The target was a bacterial peptidase A2 domain-containing protein.

Target sequence: MSDLNRYTYISTDPGLGEAGFRPMLPLCLFHQQNSVTGSGLLDTGASVNVMPYDLGIALGYEWERQTTALSLTGNLSQYEARVVLAEAIVGQFEPVRFVFAWTQAKNLPLILGQVNFFIEFDVCFSRSQLSFDVNRKQL

Starting minibinder sequence: MKTIREQIDEAKTPKEAVKIFLSASPEERKELIDYLFEKAGLTNSEMRESYYKDMLNPKEQNEINLAAAQISFLFYMYKK

Predicted structure:
């Protein structure tokens, strides 16, 4: 079996060569019977996971029904965000419940930040090899 | 020789389901996807088509890891 904990960086800006590579993590998100596959940017500088608008719609959330609001920083601060919970499956690990700031912004990747991706998983970035390893914390 | 359906019915963990799926031919993978969608009551046809696209012939490491997450989801929905 190949190493299912190892991932490769993905080129998000080919014009920049190696500088355009980002650690994008493929995952499955689900809520009830709705499932979305995609990839999230591993961002150790993000305080919280951030979910773009259309992804939350695809998971079956209704914006008007989410009543817990929060503020984001930086260029996302101009957009409203509301709290949602979704189950996540990374590789062959058991499902983990993630909390997301669901934003009305559309021009962003799914962002995996400190709360709660990095609380639940350890990551080793090997930039020289354009790879990263993901392990579930033993708690 | 056990069929792919018998193998997945006997599996106890997502890791076992991933091993079964990744060792299977593309034809067996499609059969397994169809079986698990039906058993889990998942009726979204666009989702099923997206799963075929992603899961039948993953080539690179990240594609294989995504397929592993997808079969783990289907297995979770079937066994819950």
């Amino acid at each position: 079996m190949s190493d299912l904990n190892r991932y490769t960086y993905i080129s998000t800006d080919p014009g920049l060569g190696e500088a355009g590579f980002r650690p994008m993590l493929p995952l499955c998100l689900f809520h009830q019977q709705n499932s979305v596959t995609g990839s999230g940017l591993l961002d150790t500088g993000a305080s919280v996971n951030v979910m773009p608008y259309d992804l939350g719609i695809a998971l079956g959330y209704e914006w008007e029904r989410q009543t817990t609001a929060l503020s984001l920083t930086g260029n996302l601060s101009q957009y409203e965000a509301r709290v949602v919970l979704a189950e996540a499956i990374v590789g062959q690990f058991e499902p983990v419940r993630f909390v997301f700031a669901w934003t009305q912004a559309k021009n962003l990747p799914l962002i995996l930040g400190q709360v709660n991706f990095f609380i639940e998983f350890d990551v080793c970035f090997s930039r020289s090899q354009l790879s990263f390893d993901v392990n579930r914390k033993q708690l | 020789m056990k069929t792919i359906r018998e193998q997945i019915d006997e599996a106890k963990t997502p890791k076992e389901a991933v091993k079964i799926f990744l060792s299977a031919s593309p034809e067996e993978r499609k059969e397994l996807i169809d079986y698990l969608f039906e058993k889990a009551g998942l009726t979204n046809s666009e989702m099923r088509e997206s799963y075929y696209k992603d899961m039948l012939n993953p080539k690179e490491q990240n594609e294989i890891n995504l397929a592993a997450a997808q079969i783990s989801f289907l297995f979770y929905m079937y066994k819950k």

Every structure and binding effect described here was predicted by computation, and none was measured.

The first candidate carried the binder substitution Leu42Ile, and its predicted affinity was essentially unchanged. Leucine and isoleucine alike only grazed the target's Gln33 from a binder loop, so reshaping this side chain probably had little to act on. The starting design remained the parent sequence, the best so far and the basis for further substitutions.

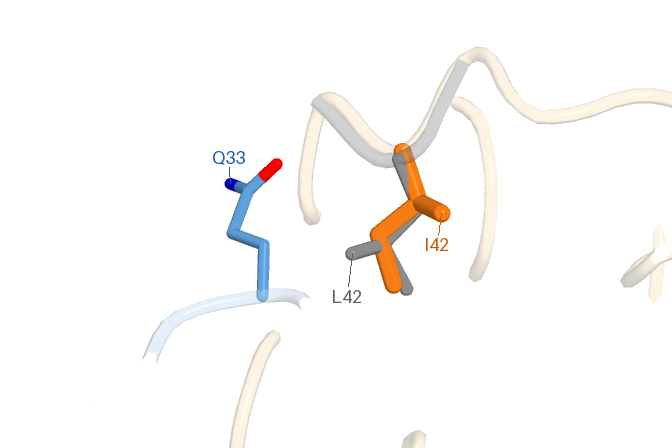
Leu42Ile beside target Gln33, with the old side chain in gray, the new one in orange and the target in blue. Dashes in these pictures mark polar contacts in a single prediction; the text counts only contacts that most of the models share.

Asn62Arg ranked lower than the parent sequence. From the binder's fifth helix, asparagine had rested against target Tyr7 and Pro26 and hydrogen-bonded to the backbone of Thr8. Arginine lay against target Ile10 instead, and binder Tyr51 lost its hold on target Ser35 and Thr37. The short amide seemed better suited to reaching the nearby backbone than a long, charged side chain.

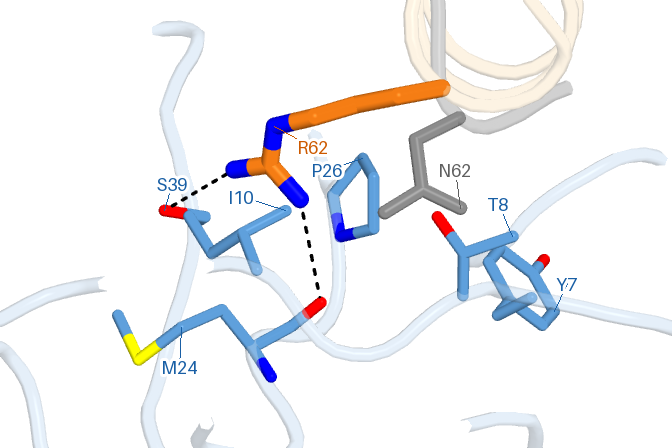
Asn62Arg with target Tyr7, Thr8, Ile10 and Pro26.

Combining Asn62Ser with Asn65Ile produced a large predicted loss. In the parent sequence, binder Asn65 touched target Leu4 and Tyr7 and hydrogen-bonded to the backbone of Arg6, one helical turn from the bond made by Asn62. The candidate could not be placed reliably on the target, leaving its contacts unknown. Removing both amides may have released this stretch of target backbone, but their effects could not be separated.

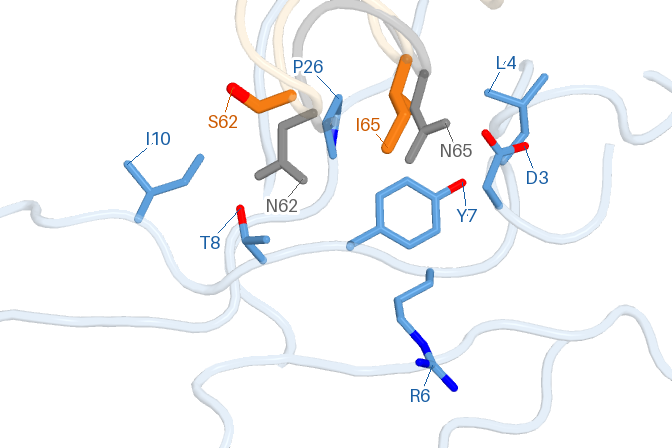
Asn62Ser and Asn65Ile with target Leu4, Arg6, Tyr7, Thr8 and Pro26.

With Leu66Val, predicted affinity fell sharply. Leucine had extended from the fifth helix across target Pro26, Leu27 and Thr37, all in strands, whereas valine reached only Pro26. New hydrogen bonds from binder Asn62, Gln70 and Ser72 did not compensate. This patch apparently needed leucine's longer hydrophobic reach, and valine's poorer fit in helices may have added to the cost.

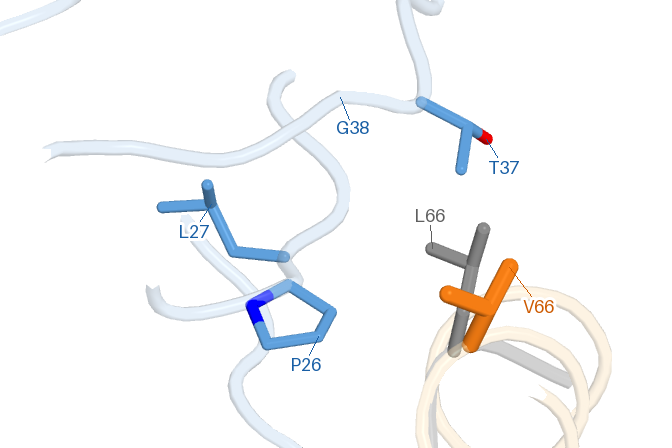
Leu66Val with target Pro26, Leu27, Thr37 and Gly38.

Ala68Gly, in the same helix, decreased predicted affinity. Alanine's methyl group had sat against target Gly91, which the new glycine hardly reached, and binder Tyr51, Asn62 and Leu66 also lost some packing. A target glycine lets a helix come very close, so even a methyl group could have been useful there. Glycine may also have loosened the binder helix.

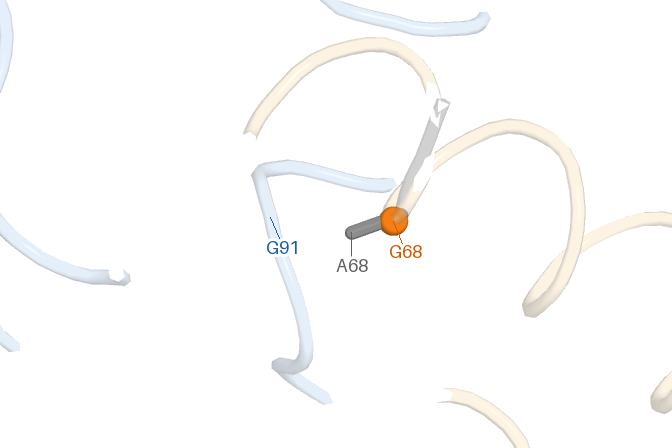
Ala68Gly beside target Gly91.

The Ala69Met candidate ranked far lower than the parent sequence. Alanine had nestled against target Ile89 while its backbone hydrogen-bonded to that of Gly91. With methionine, no dependable bound arrangement emerged. Such a close approach between backbones probably left too little room for a long side chain.

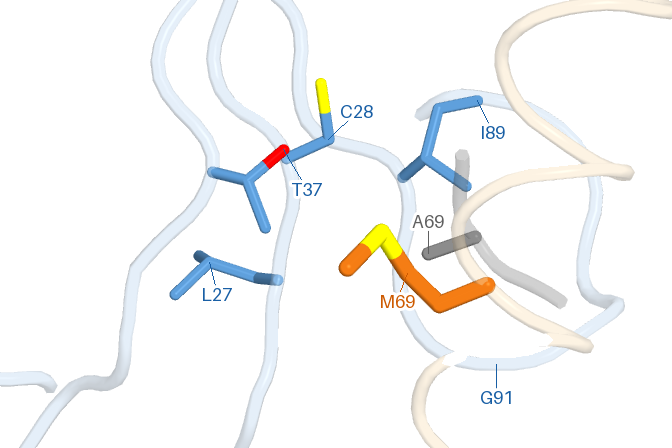
Ala69Met with target Leu27, Cys28, Thr37, Ile89 and Gly91.

Ala40Leu and Phe73Gln together left predicted affinity about level. Binder position 40, in the third helix, only brushed target Gln33 before and after. On the fifth helix, Phe73 had covered target Cys28, Phe30, Ser35 and Ile89, while glutamine stayed against Phe30 and Ile89 and hydrogen-bonded to Ser35. That polar bond may have offset the loss of the ring, although the pairing left this uncertain. Neither substitution was kept.

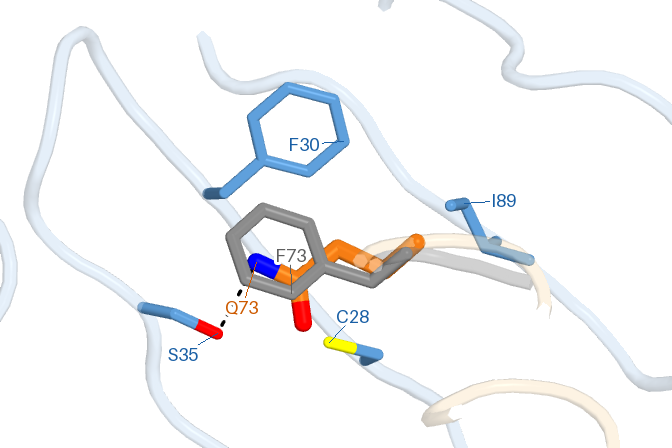
Phe73Gln with target Cys28, Phe30, Ser35 and Ile89.

Gln61Lys brought a predicted loss. Glutamine, early in the fifth helix, had hydrogen-bonded to the target backbone at Asp3 and Arg6. Lysine gave up those bonds and placed its positive charge near that of Arg6, making repulsion a plausible cause.

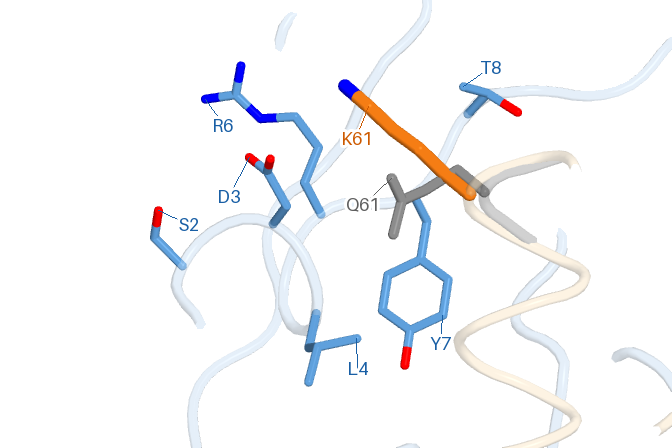
Gln61Lys with target Asp3, Arg6 and their neighbors.

Val18Ile, in the binder's second helix, made no appreciable difference to the ranking. Valine had skimmed target Leu4 and Gln92, and the larger isoleucine settled against Gln92. Meanwhile, binder Pro14, Lys15 and Phe73 lost their packing with target Glu94, Gln92 and Ile89, respectively. The changes seemed to cancel, and the parent sequence stayed as it was.

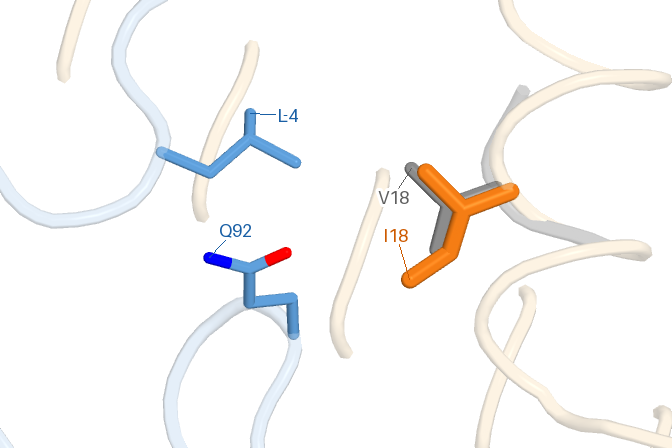
Val18Ile with target Leu4 and Gln92.

When Tyr76Asn was introduced, predicted affinity fell. Far along the fifth helix, tyrosine had leaned on target Phe30 and Pro95, whereas asparagine made only glancing contact with Ile89 and Pro95. Phenylalanine and proline both offer good surfaces for an aromatic ring, and a small polar amide was probably unable to cover them.

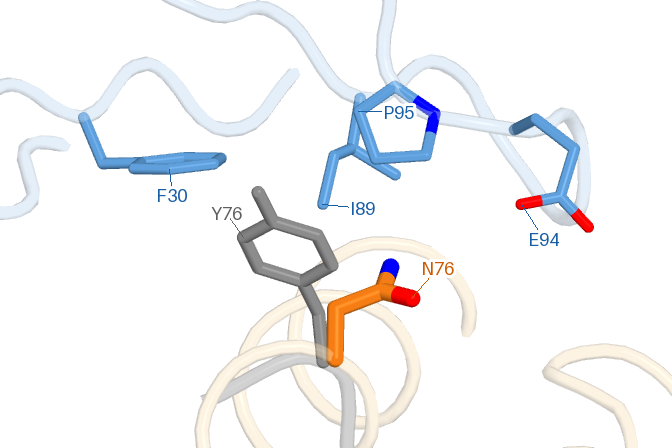
Tyr76Asn with target Phe30, Ile89, Glu94 and Pro95.

With Pro14Asn, predicted affinity rose. Proline, in the second helix, had rested on target Glu94. Asparagine lay against Gln92 and hydrogen-bonded to the backbone of Phe93 in the same target loop. Elsewhere, binder Ser72 gained a bond to the backbone of target Gly91, while binder Leu66 slipped off target Leu27. The loop's exposed backbone may have favored an amide over proline, which cannot donate a hydrogen bond. This candidate became the parent sequence.

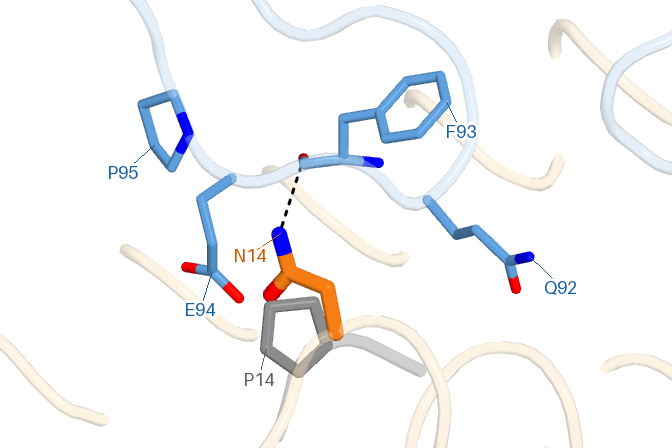
Pro14Asn with target Gln92, Phe93, Glu94 and Pro95.

A candidate pairing Gln61Pro with Ser72Arg ranked lower. Proline lost glutamine's bonds to target Asp3 and Arg6 and scarcely met Arg6 and Thr8. Arginine traded serine's bond to target Gly91 for packing along Ile89, Gln92, Phe93 and Glu94, hydrogen bonds to the backbone of Gln92 and Phe93, and a salt bridge with Glu94.

At the same time, binder Asn14 lost its bond to target Phe93, and binder Lys15 and Ala68 lost their packing on that loop. Arginine may have displaced the loop's existing partners, though this candidate alone could not assign the loss to either substitution.

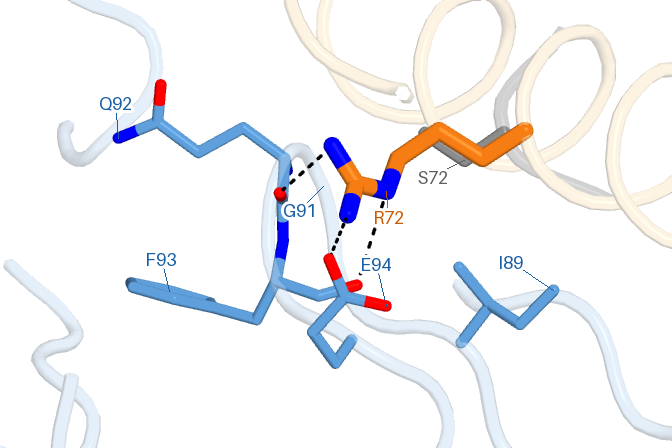
Ser72Arg with target Ile89, Gly91, Gln92, Phe93 and Glu94.

Asn62Met plus Ala69Tyr decreased predicted affinity steeply. The parent's Asn62 had hydrogen-bonded to target Thr8, and its Ala69 had fitted closely against target Ile89 and Gly91. No trustworthy placement was found for the candidate. Methionine lacks the bonding amide, and tyrosine was probably too bulky, consistent with the earlier Ala69Met result. Either or both could have contributed.

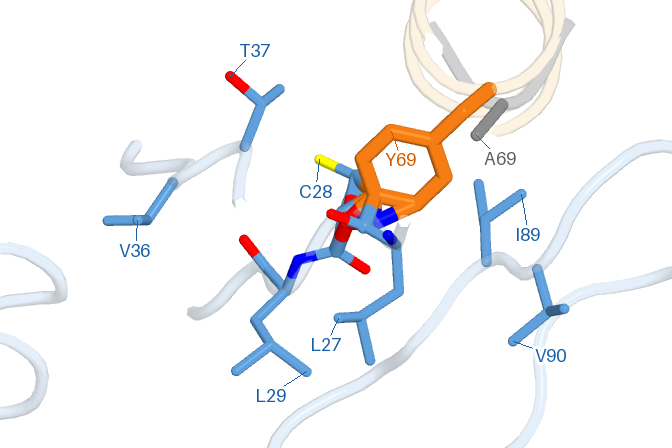
Ala69Tyr with target Leu27, Cys28, Thr37, Ile89 and Val90.

Ala69Ser and Phe73Tyr together gave a predicted gain. Where alanine had touched target Ile89, serine touched Leu27, and a hydrogen bond from its side chain to the backbone of Gly91 replaced the bond between backbones. Tyrosine covered the same target residues as phenylalanine: Cys28, Phe30, Ser35 and Ile89. Binder Asn14 gained packing on target Glu94, while binder Met47 and Tyr51 lost contacts with target Ser35.

Serine was plausibly small enough to bring a hydroxyl into a tight space while tyrosine preserved the aromatic cover, but neither could be credited alone. Both joined Asn14 in the parent sequence.

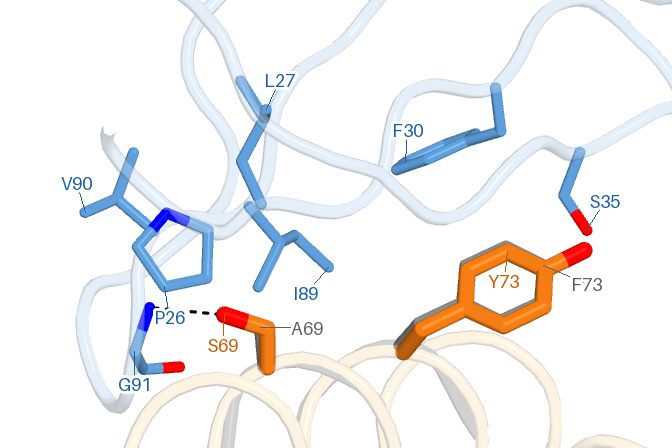
Ala69Ser and Phe73Tyr with target Leu27, Phe30, Ser35, Ile89 and Gly91.

After Asp54Glu, predicted affinity held roughly steady. Both acidic side chains barely reached target Thr37 from the binder's fourth helix, so extra length with the same charge seemed to matter little. The substitution was not carried forward.

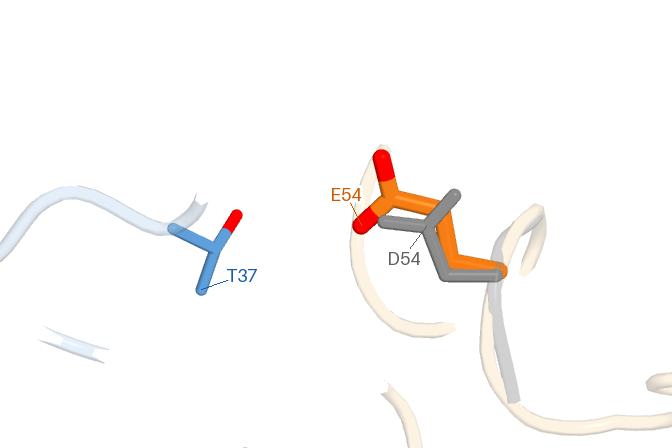
Asp54Glu beside target Thr37.

Gln61Pro on its own ranked higher and entered the parent sequence. Glutamine's packing on target Arg6 and its bonds to the backbone of Asp3 and Arg6 gave way to proline resting on Thr8. Binder Asn65 gained a bond to the backbone of target Asn5, while binder Asn14 and Asn62 lost packing on target Gln92 and Pro26, respectively.

Proline is often accommodated near the start of a helix, and its rigidity may have helped position the residues that followed. The result cast suspicion on Ser72Arg in the earlier pairing, although the parent sequence had changed in between.

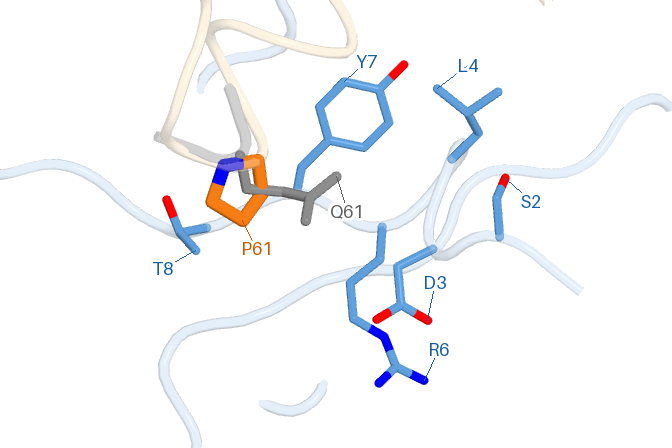
Gln61Pro with target Asp3, Arg6, Tyr7 and Thr8.

Tyr73Gln lowered predicted affinity. Glutamine still touched target Cys28, Phe30 and Ile89 and hydrogen-bonded to Ser35. Binder Met47 and Tyr51 regained their contacts with target Ser35, but binder Asn65 lost its bond to target Asn5. These contacts did not clearly explain the loss, though a ring may have covered the patch more fully. Glutamine's earlier neutral result had come against phenylalanine, alongside Ala40Leu and in a different parent sequence.

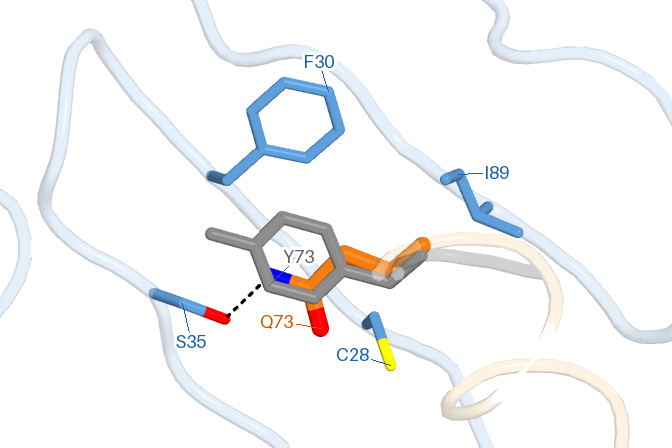
Tyr73Gln with target Cys28, Phe30, Ser35 and Ile89.

Tyr73Arg led to a large predicted loss. Arginine kept tyrosine's contacts with target Cys28, Phe30 and Ile89, but not Ser35. Binder Ser69 shifted from target Leu27 to Ile89, its side-chain bond to Gly91 reverting to one between backbones, and binder Tyr51 came away from target Thr37. A flexible, charged side chain probably suited this largely hydrophobic patch poorly and unsettled its neighbors.

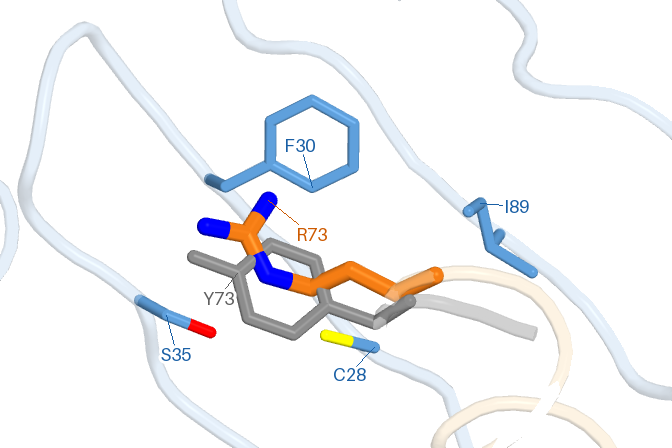
Tyr73Arg with target Cys28, Phe30, Ser35 and Ile89.

The best design overall carried Pro14Asn, Gln61Pro, Ala69Ser and Phe73Tyr. It ranked far higher than the starting design, and its interface was predicted with confidence.

Final sequence: MKTIREQIDEAKTNKEAVKIFLSASPEERKELIDYLFEKAGLTNSEMRESYYKDMLNPKEPNEINLAASQISYLFYMYKK

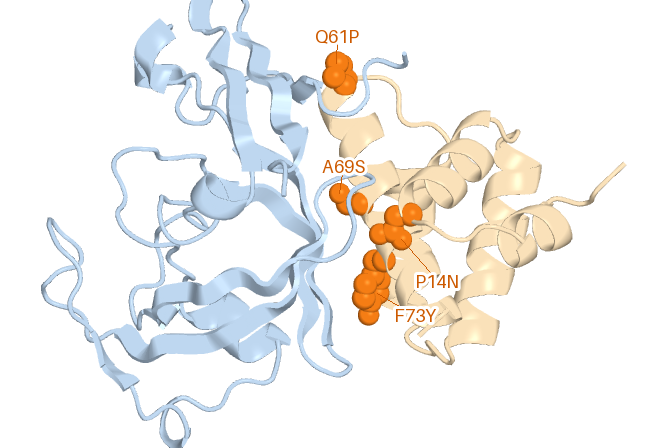
The whole final complex, with the target in pale blue, the binder in pale orange and the side chains that differ from the start as orange spheres.

The predictions favored a binder whose fifth helix carried most of the interface. At its beginning, they preferred proline at position 61, against target Thr8, followed by asparagines at 62 and 65 to bond with the target backbone at Asn5, Arg6 and Thr8, although Asn65 was never changed alone. In the middle, they favored leucine at 66 over target Pro26 and small residues facing target Gly91: alanine at 68 and serines at 69 and 72. Farther along, aromatic rings at 73 and 76 suited the hydrophobic surface around target Phe30, Ile89 and Pro95, with the gain from Ser69 and Tyr73 seen only as a pair. From the second helix, asparagine at 14 supplied a polar partner for the target loop at Phe93 and Glu94.

The predictions disfavored bulk at binder position 69, smaller side chains at 66, 68 and 76, and replacement of the amide at 62. Every candidate that put a positive charge at 61, 62, 72 or 73 also ranked lower, including the paired substitution in which Arg72 formed a salt bridge.